# Mutating a nanobody against a Streptomyces leeuwenhoekii secreted protein

The target, a secreted protein from Streptomyces leeuwenhoekii: MKTRKIGAALTVALAALAYAGAPAAADGHVQRFDGSARVTFYSTGEKLKVCDGRKDGHSAVGRLYRSDTGKTYSVWRRAGVGCSTFNYSMPEGTDVKYRACLGNWNNKTYWGCSVRVDDEA

The starting nanobody, numbered sequentially along its chain: QVKLEESGGGSVQTGGSLRLTCAASGRLSSDVDMGWFRQAPGKEREFVSGINMNTGRTGYADSVKGRFTISRDNAKNTVDLQMNSLKPEDTAIYYCAAVQYPRDGDEYYPYDYWGQGTQVTVSS

Predicted complex (target, then binder):
Amino acid sequence: MKTRKIGAALTVALAALAYAGAPAAADGHVQRFDGSARVTFYSTGEKLKVCDGRKDGHSAVGRLYRSDTGKTYSVWRRAGVGCSTFNYSMPEGTDVKYRACLGNWNNKTYWGCSVRVDDEA
Amino acid sequence: QVKLEESGGGSVQTGGSLRLTCAASGRLSSDVDMGWFRQAPGKEREFVSGINMNTGRTGYADSVKGRFTISRDNAKNTVDLQMNSLKPEDTAIYYCAAVQYPRDGDEYYPYDYWGQGTQVTVSS
Repeated sequence: MKTRKIGAALTVALAALAYAGAPAAADGHVQRFDGSARVTFYSTGEKLKVCDGRKDGHSAVGRLYRSDTGKTYSVWRRAGVGCSTFNYSMPEGTDVKYRACLGNWNNKTYWGCSVRVDDEA
Repeated sequence: QVKLEESGGGSVQTGGSLRLTCAASGRLSSDVDMGWFRQAPGKEREFVSGINMNTGRTGYADSVKGRFTISRDNAKNTVDLQMNSLKPEDTAIYYCAAVQYPRDGDEYYPYDYWGQGTQVTVSS
């Protein structure tokens, strides 16, 4: 559950509801400037959507840092143009940082990364 | 170190035009992406447009396609954003951004650079 950082600040209208814990989006989005790789992070369910925007022979790769492991992981869209969504388990409140990059699945290399977005699970 | 400076912001009426320029100084690699983000009050920063300085390949957010044009000048290390048919919803602080890709064997460590922002205000 996202706590004071997001949900409480968004919930003035929710004071009339029984629950204010509906996911306020810590959602974020980043893409390469030409749109050829795009990444969306959904804090609810800790999902990462990775989209390939071009039919250019390269994969789209999400680079996802997780503070709970201290490591950055490659999250691959391999199936051509379109999007794949990946579910993760991570502790609530985990800091995440992510980029959208191009990559070559056959040798697991990546390049051409977007700006970084910082977010929280 | 790379520094980015934006210019060309200001106030215009709906339907007007503005041209933003971002000048990069410092050590730029030939393999750099440059572009524009914007942030309206109370909203998250959003991508507007970008260009790869080596290939000239461009990208645009859907909300600006057909109205905004990004261009580069590699001799000056600048990018320009020509903004036409401006609407009140284009009102925001516009930030220049750059991403470099230093060569380090087979591994890339992208570095992000941001300008200070320039205000664009579009009145009704």

Every structure and binding effect here is a computed estimate, and none has been measured.

## The CDR2 and CDR3 loops

Which way does predicted affinity move when the binder takes Gly59 to Val in CDR2, with Val99 to Trp and Tyr101 to Leu in CDR3? Downward. Neither the starting design nor this mutant has a reliable placement on the target, so there are no contacts to explain the drop. All three new side chains are hydrophobic, and together they fail to settle the complex. The starting design remains the current lead.

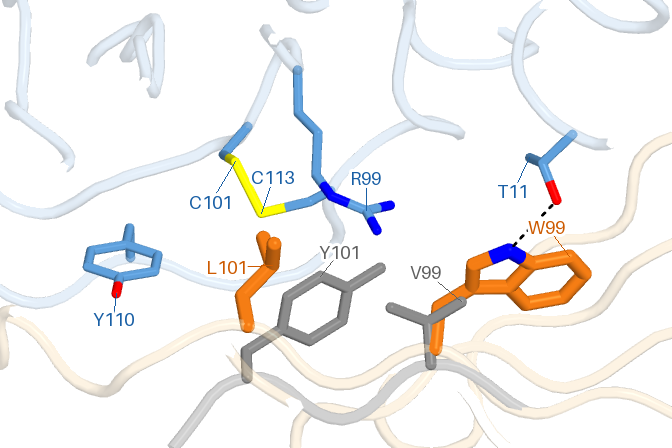
Tyr101 to Leu and Val99 to Trp near target Arg99, Tyr110 and Cys113, with the earlier binder overlaid on the mutant's pose, old side chains gray, new ones orange and target residues blue. Throughout, dashed lines are the polar contacts of just the one model drawn; the discussion ignores those that don't recur across predictions.

Is a mutant with Ala97 to Gly and Tyr108 to Thr, both in the binder's CDR3, a stronger or weaker binder than the current lead? Weaker, by prediction, so it is set aside. One mutation removes a methyl group and loosens the backbone, while the other trades an aromatic ring for a small polar side chain. The docking is uncertain before and after, which leaves the cause unknown.

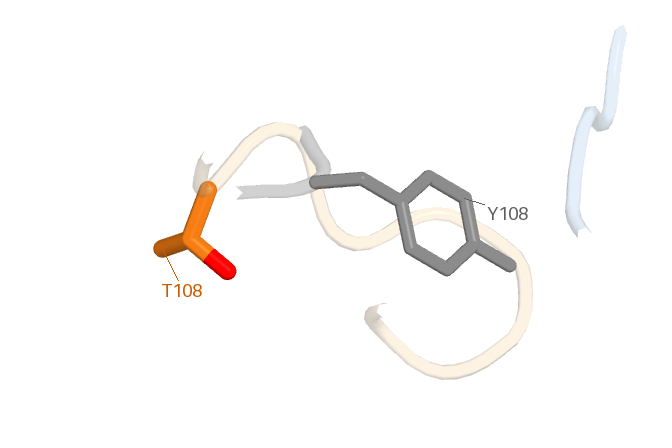
Tyr108 to Thr, with the earlier binder overlaid on the mutant's pose and no target residue near enough to draw.

Is the pairing of Tyr101 to Ile and Tyr108 to Gly worth pursuing for binding? No, it is predicted to bind worse. The binder's CDR3 gives up two aromatic rings for a branched hydrocarbon and a residue with no side chain. Again no dependable complex emerges to show why this hurts, and the current lead stands.

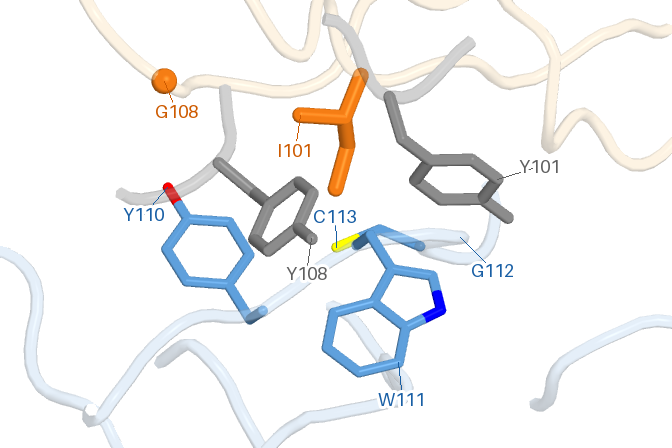
Tyr101 to Ile and Tyr108 to Gly beside target Tyr110, Trp111, Gly112 and Cys113, with the earlier binder overlaid on the mutant's pose.

Would Gly50 to Leu and Arg57 to Gln in CDR2, plus Glu107 to Ile in CDR3, strengthen the binder's grip? No, the modelled grip weakens, and none is kept. The mutant adds bulk at position 50 and removes a positive and a negative charge. With its position on the target unresolved, the loss cannot be traced to any interaction.

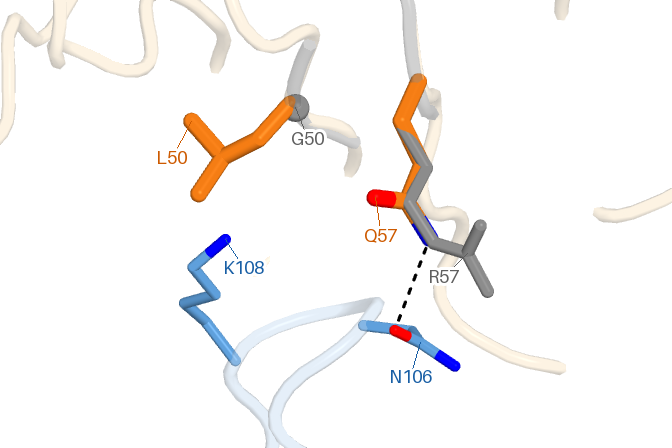
Arg57 to Gln and Gly50 to Leu with target Asn106 and Lys108, the earlier binder overlaid on the mutant's pose.

What do Gly50 to Ile and Ala97 to Leu do to complex formation? They are predicted to disfavour it. Two small binder residues become bulky hydrophobic ones, which generally helps only where there is space to fill. The docking is still too uncertain to say whether such space exists, and the starting design stays in front.

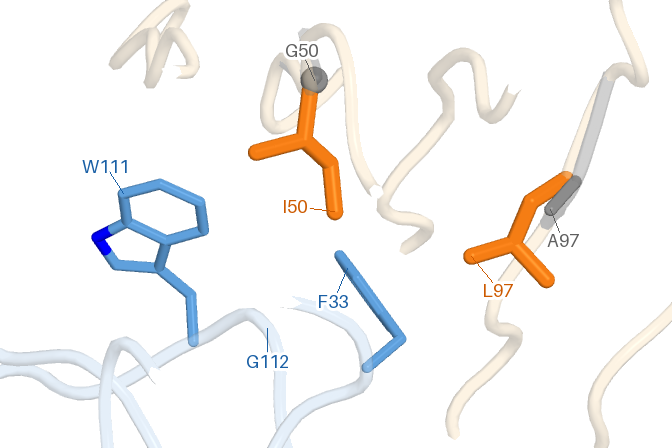
Gly50 to Ile and Ala97 to Leu with target Phe33, Trp111 and Gly112, the earlier binder overlaid on the mutant's pose.

Do Tyr101 to Asn and Tyr109 to Asp, both in CDR3, do anything to binding at all? Yes, they greatly strengthen predicted binding, and this mutant becomes the current lead. Where the tyrosines had no definable partners, the complex now takes a clear shape. Binder Asn101 lies against target Gly112 and Cys113 and hydrogen-bonds to their backbone, while binder Asp109 forms a salt bridge with target Arg63.

A short amide suits exposed backbone because it can come close and offer a hydrogen bond, which the Leu and Ile tried earlier cannot do with their side chains. That is a plausible reason for the gain, but the two mutations arrive together and may both contribute.

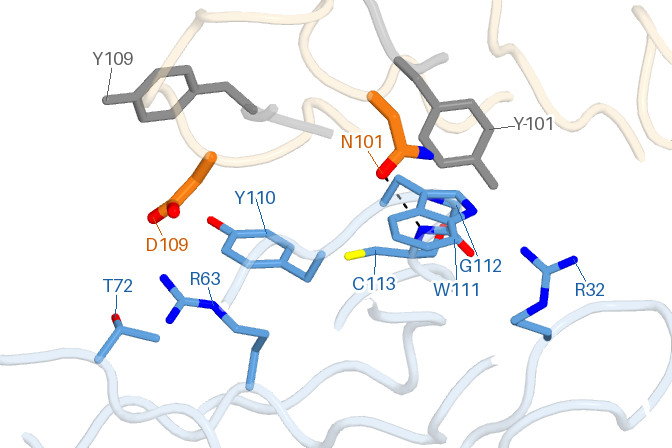
Tyr101 to Asn and Tyr109 to Asp among target residues including Arg63, Gly112 and Cys113.

Where does predicted affinity go with Gly50 to Phe and Tyr108 to Ser? Steeply downward, so neither is retained. In the current lead, binder Gly50 just grazes target Phe33, and binder Tyr108 only brushes target Tyr110. The mutant no longer docks reliably. A new ring at position 50 might crowd Phe33, though the loss of the ring at 108 could also matter.

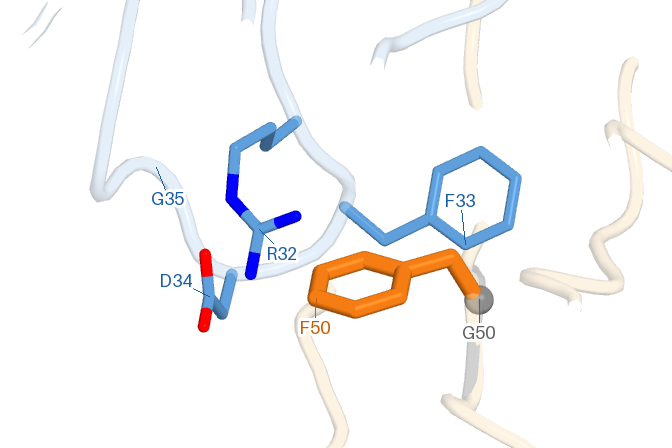
Gly50 to Phe beside target Arg32, Phe33, Asp34 and Gly35, with the mutant overlaid on the earlier design's pose.

Does combining Gly50 to Ser, Tyr108 to Lys and Asp109 to Gln give a stronger or weaker binder than the current lead? A far weaker one in the prediction, with no settled placement, and it is dropped. Binder positions 50 and 108 had only glancing contacts, but Asp109 was paired with target Arg63, and neutral Gln cannot supply that charge. Lys108 also brings positive charge toward an arginine-rich surface. Either could contribute, as could even a small side chain at position 50.

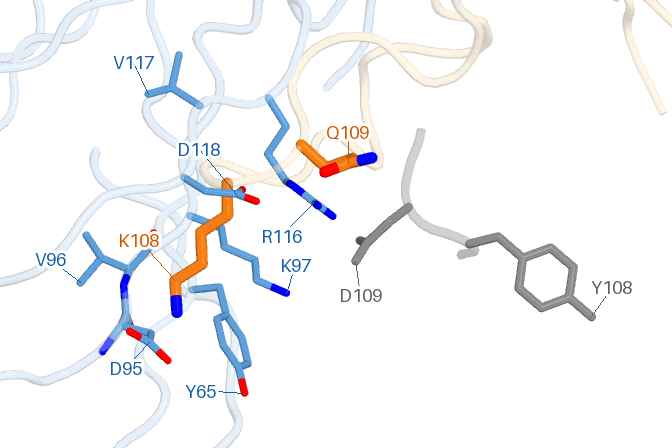
Asp109 to Gln and Tyr108 to Lys with target residues including Tyr65, Lys97 and Arg116, the mutant overlaid on the earlier design's pose.

## The side facing target Phe33

Is Asn52 to Leu in CDR2, together with Glu107 to Asp in CDR3, worth pursuing? Yes, it is predicted to bind better, and it takes over as the current lead. Binder Asn52 had no consistent partner, whereas Leu52 rests against target Asp34. Position 107 makes no lasting contact as either acid.

The binder also shifts on the target. Its framework Phe47 now meets target Gln31, its Val99 meets target Phe33, and its Gly59 forms a hydrogen bond with Phe33, backbone to backbone. Leucine cannot pair with a charge, so any benefit from it probably comes from shape and this new seating. An indirect contribution from Asp107 cannot be excluded.

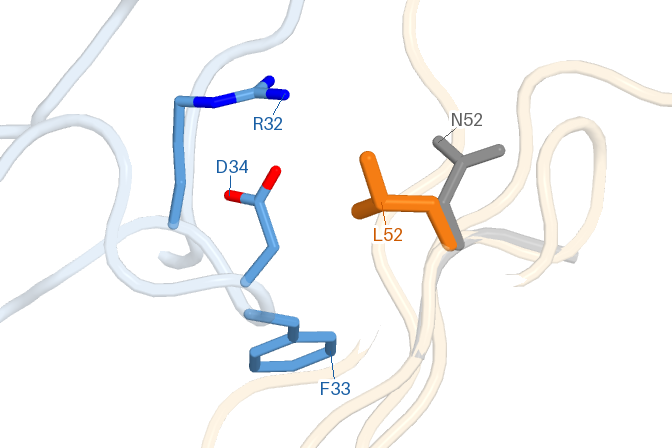
Asn52 to Leu near target Arg32, Phe33 and Asp34, with the earlier binder overlaid on the mutant's pose.

Would Met34 to Tyr in CDR1, Gly59 to Arg and Val99 to Leu tighten the binder's hold? No, the predicted hold is much weaker, and the current lead is unchanged. All three binder positions adjoin target Phe33: Met34 skims it, Gly59 bonds to its backbone, and Val99 sits against it as well as target Ser114 and Val115. With all three enlarged, the complex loses its definition. Crowding around Phe33 is a reasonable guess, but no single mutation can be blamed.

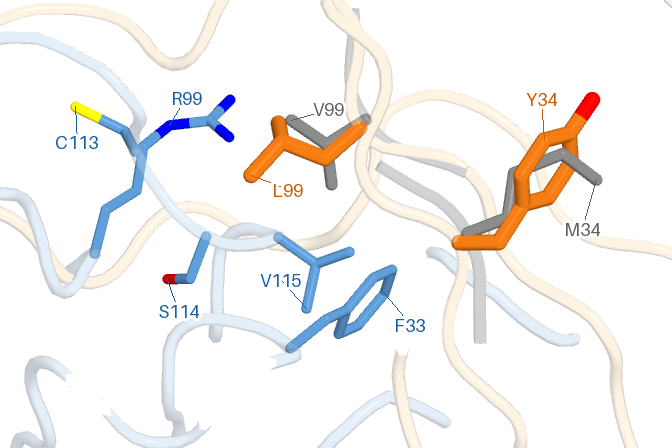
Val99 to Leu and Met34 to Tyr with target residues including Phe33, Ser114 and Val115, the mutant overlaid on the earlier design's pose.

How is complex formation affected by Gly35 to Lys in CDR1 and Pro110 to Ile in CDR3? It is predicted to be strongly disfavoured, and both are discarded. Binder Gly35 lay at the fringe of target Phe33. Binder Pro110 nestled against target Arg99 and Cys113, with its backbone hydrogen-bonded to that arginine. The mutant has no trustworthy docking. Lysine may be too long and too charged for the space by Phe33, and losing proline's rigid ring may let CDR3 slip away from Arg99.

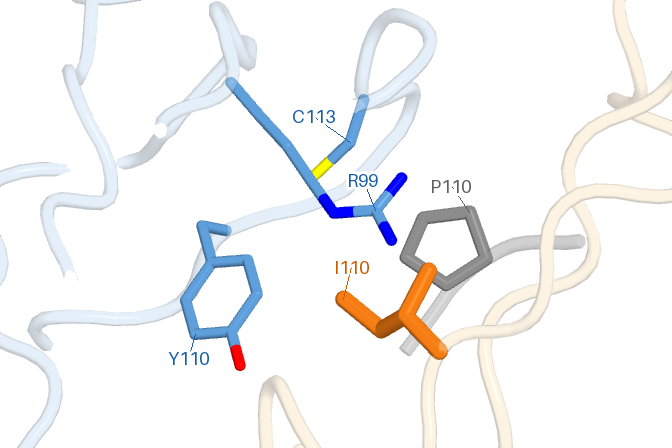
Pro110 to Ile beside target Arg99, Tyr110 and Cys113.

## The contacts at target Asp34 and along Thr109 to Cys113

Do Leu52 to Asp and Asn101 to Tyr make any difference to binding? Yes, they sharply weaken it in the model, so the current lead holds. Binder Leu52 leaned on target Asp34, and Asn101 fitted against target Gly112 and Cys113, hydrogen-bonding to the latter's backbone. The mutant cannot be placed with confidence. Asp52 would put one acid beside another, and Tyr101 restores a large ring where a compact amide sat. Both are plausible liabilities, and this mutant does not separate them.

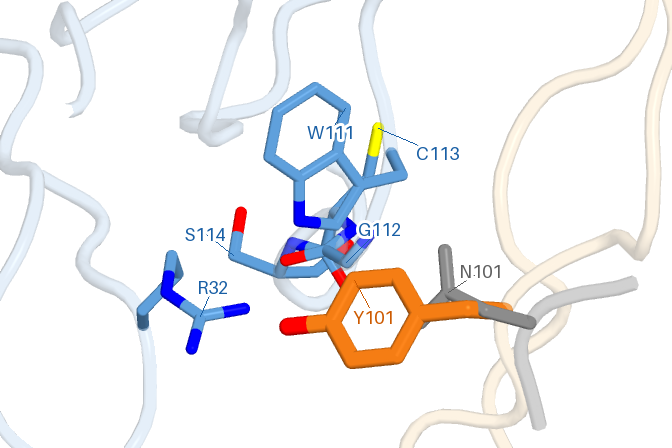
Asn101 to Tyr near target Trp111, Gly112, Cys113 and Ser114, with the mutant overlaid on the earlier design's pose.

In which direction do Leu52 to Arg and Arg57 to Gln, both in CDR2, move the expected affinity? Far downward, and neither is carried on. Arginine at binder position 52 might seem a natural partner for target Asp34, but the binder shifts and Arg52 ends up near the like charge of target Arg32.

Binder Arg57 had a salt bridge with Asp34 and lay against target Arg54, despite their shared positive charge. Gln57 makes only faint contact with either. The mutant thus removes one likely repulsion, introduces another and loses a salt bridge.

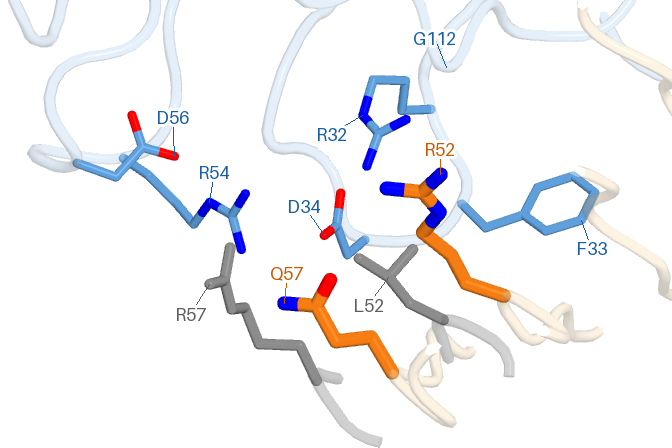
Arg57 to Gln and Leu52 to Arg among target residues including Arg32, Asp34 and Arg54.

Is a mutant with Leu52 to Arg and Arg57 to Trp stronger or weaker than the current lead? Much weaker in predicted binding, so it too is left behind. Binder Trp57 keeps contact with target Asp34 and Arg54 but cannot form the salt bridge. Binder Arg52 again trades leucine's contact with Asp34 for a spot near target Arg32. The binder moves, and its Gly59 loses the backbone bond to target Phe33.

Surface contact at position 57 is therefore not enough to rescue Arg52. Because both Arg52 mutants also lose Arg57, the cost cannot be divided between the two positions.

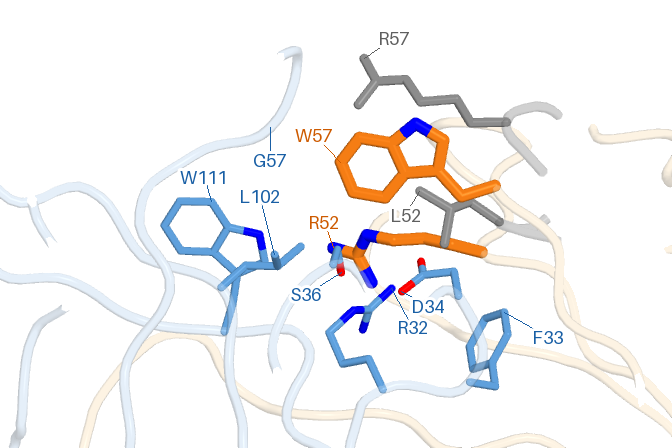
Arg57 to Trp and Leu52 to Arg among target residues including Arg32, Phe33 and Asp34.

Is Gly59 to Asn in CDR2, with Asp104 to Glu and Tyr108 to Leu in CDR3, worth taking further? Yes, it is predicted to bind better and becomes the current lead. In place of glycine's backbone bond to target Phe33, binder Asn59 hydrogen-bonds to target Gln31 and lies against Asp34 and Gly35. Binder Asp104 had no regular partner, but Glu104, one carbon longer, hydrogen-bonds to target Thr109 and rests on Thr109 and Trp111. Binder Leu108 only brushes target Tyr110, as the tyrosine did.

The new polar contacts are the likeliest source of the gain, though no mutation is isolated. Position 59 can evidently hold a side chain, even though the mutants carrying Val or Arg there fared worse.

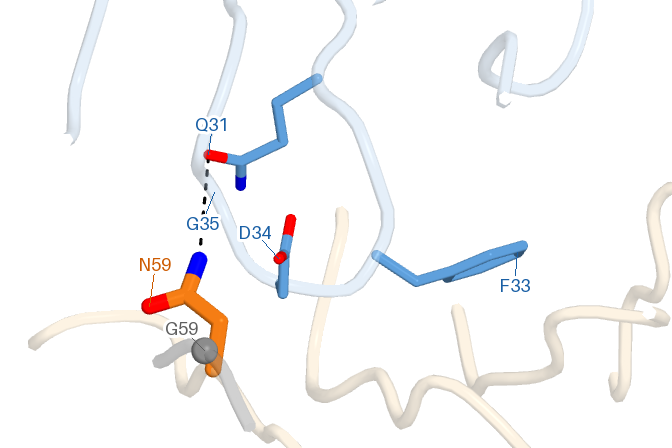
Gly59 to Asn beside target Gln31, Phe33, Asp34 and Gly35.

## What this target wants from a binder

That last mutant is the best design overall, with a confidently modelled interface and far better predicted binding than the start. It carries Asn52 to Leu, Gly59 to Asn, Tyr101 to Asn, Asp104 to Glu, Glu107 to Asp, Tyr108 to Leu and Tyr109 to Asp.

Its sequence is: QVKLEESGGGSVQTGGSLRLTCAASGRLSSDVDMGWFRQAPGKEREFVSGILMNTGRTNYADSVKGRFTISRDNAKNTVDLQMNSLKPEDTAIYYCAAVQNPREGDDLDPYDYWGQGTQVTVSS

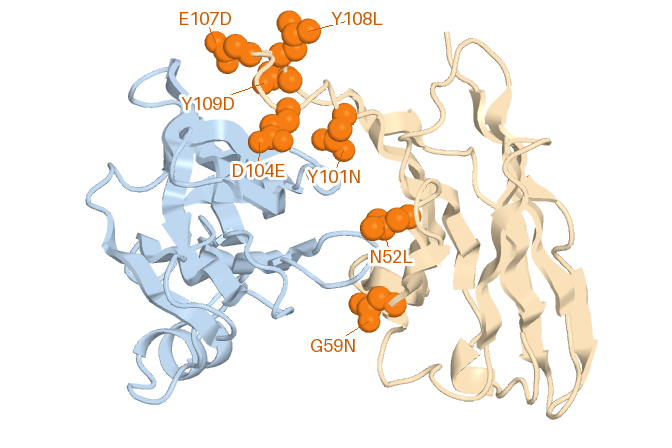
The whole final complex, with the target pale blue, the binder pale orange and side chains that differ from the start as orange spheres.

Around the target's Gln31 to Gly35, the predictions favor a close fit with polar contacts at the rim. Target Phe33 is cradled by binder Asp33 and the framework aromatics Phe37 and Phe47. Target Asp34 takes a nonpolar Leu at binder position 52 and a positive Arg at 57, while the amide of binder Asn59 bonds to target Gln31.

Along the target's Thr109 to Arg116, they favor a Glu at binder position 104 to reach Thr109, and a compact Asn at 101 for the backbone of Cys113. Binder Val99 and framework Trp114 give hydrophobic cover to target Val115. Target Arg99 is held by binder Pro110 and by a salt bridge from binder Asp112, which also bonds to the backbone of target Arg116. Binder Asp109 is retained, although its earlier bridge to target Arg63 is not among the final contacts.

The warnings are tentative, since every mutant combines mutations. The predictions lean against enlarging binder Gly35, Gly50 or Val99, placing either charge at 52, putting a hydrophobic or aromatic side chain at 101, and giving up Arg57 or Pro110.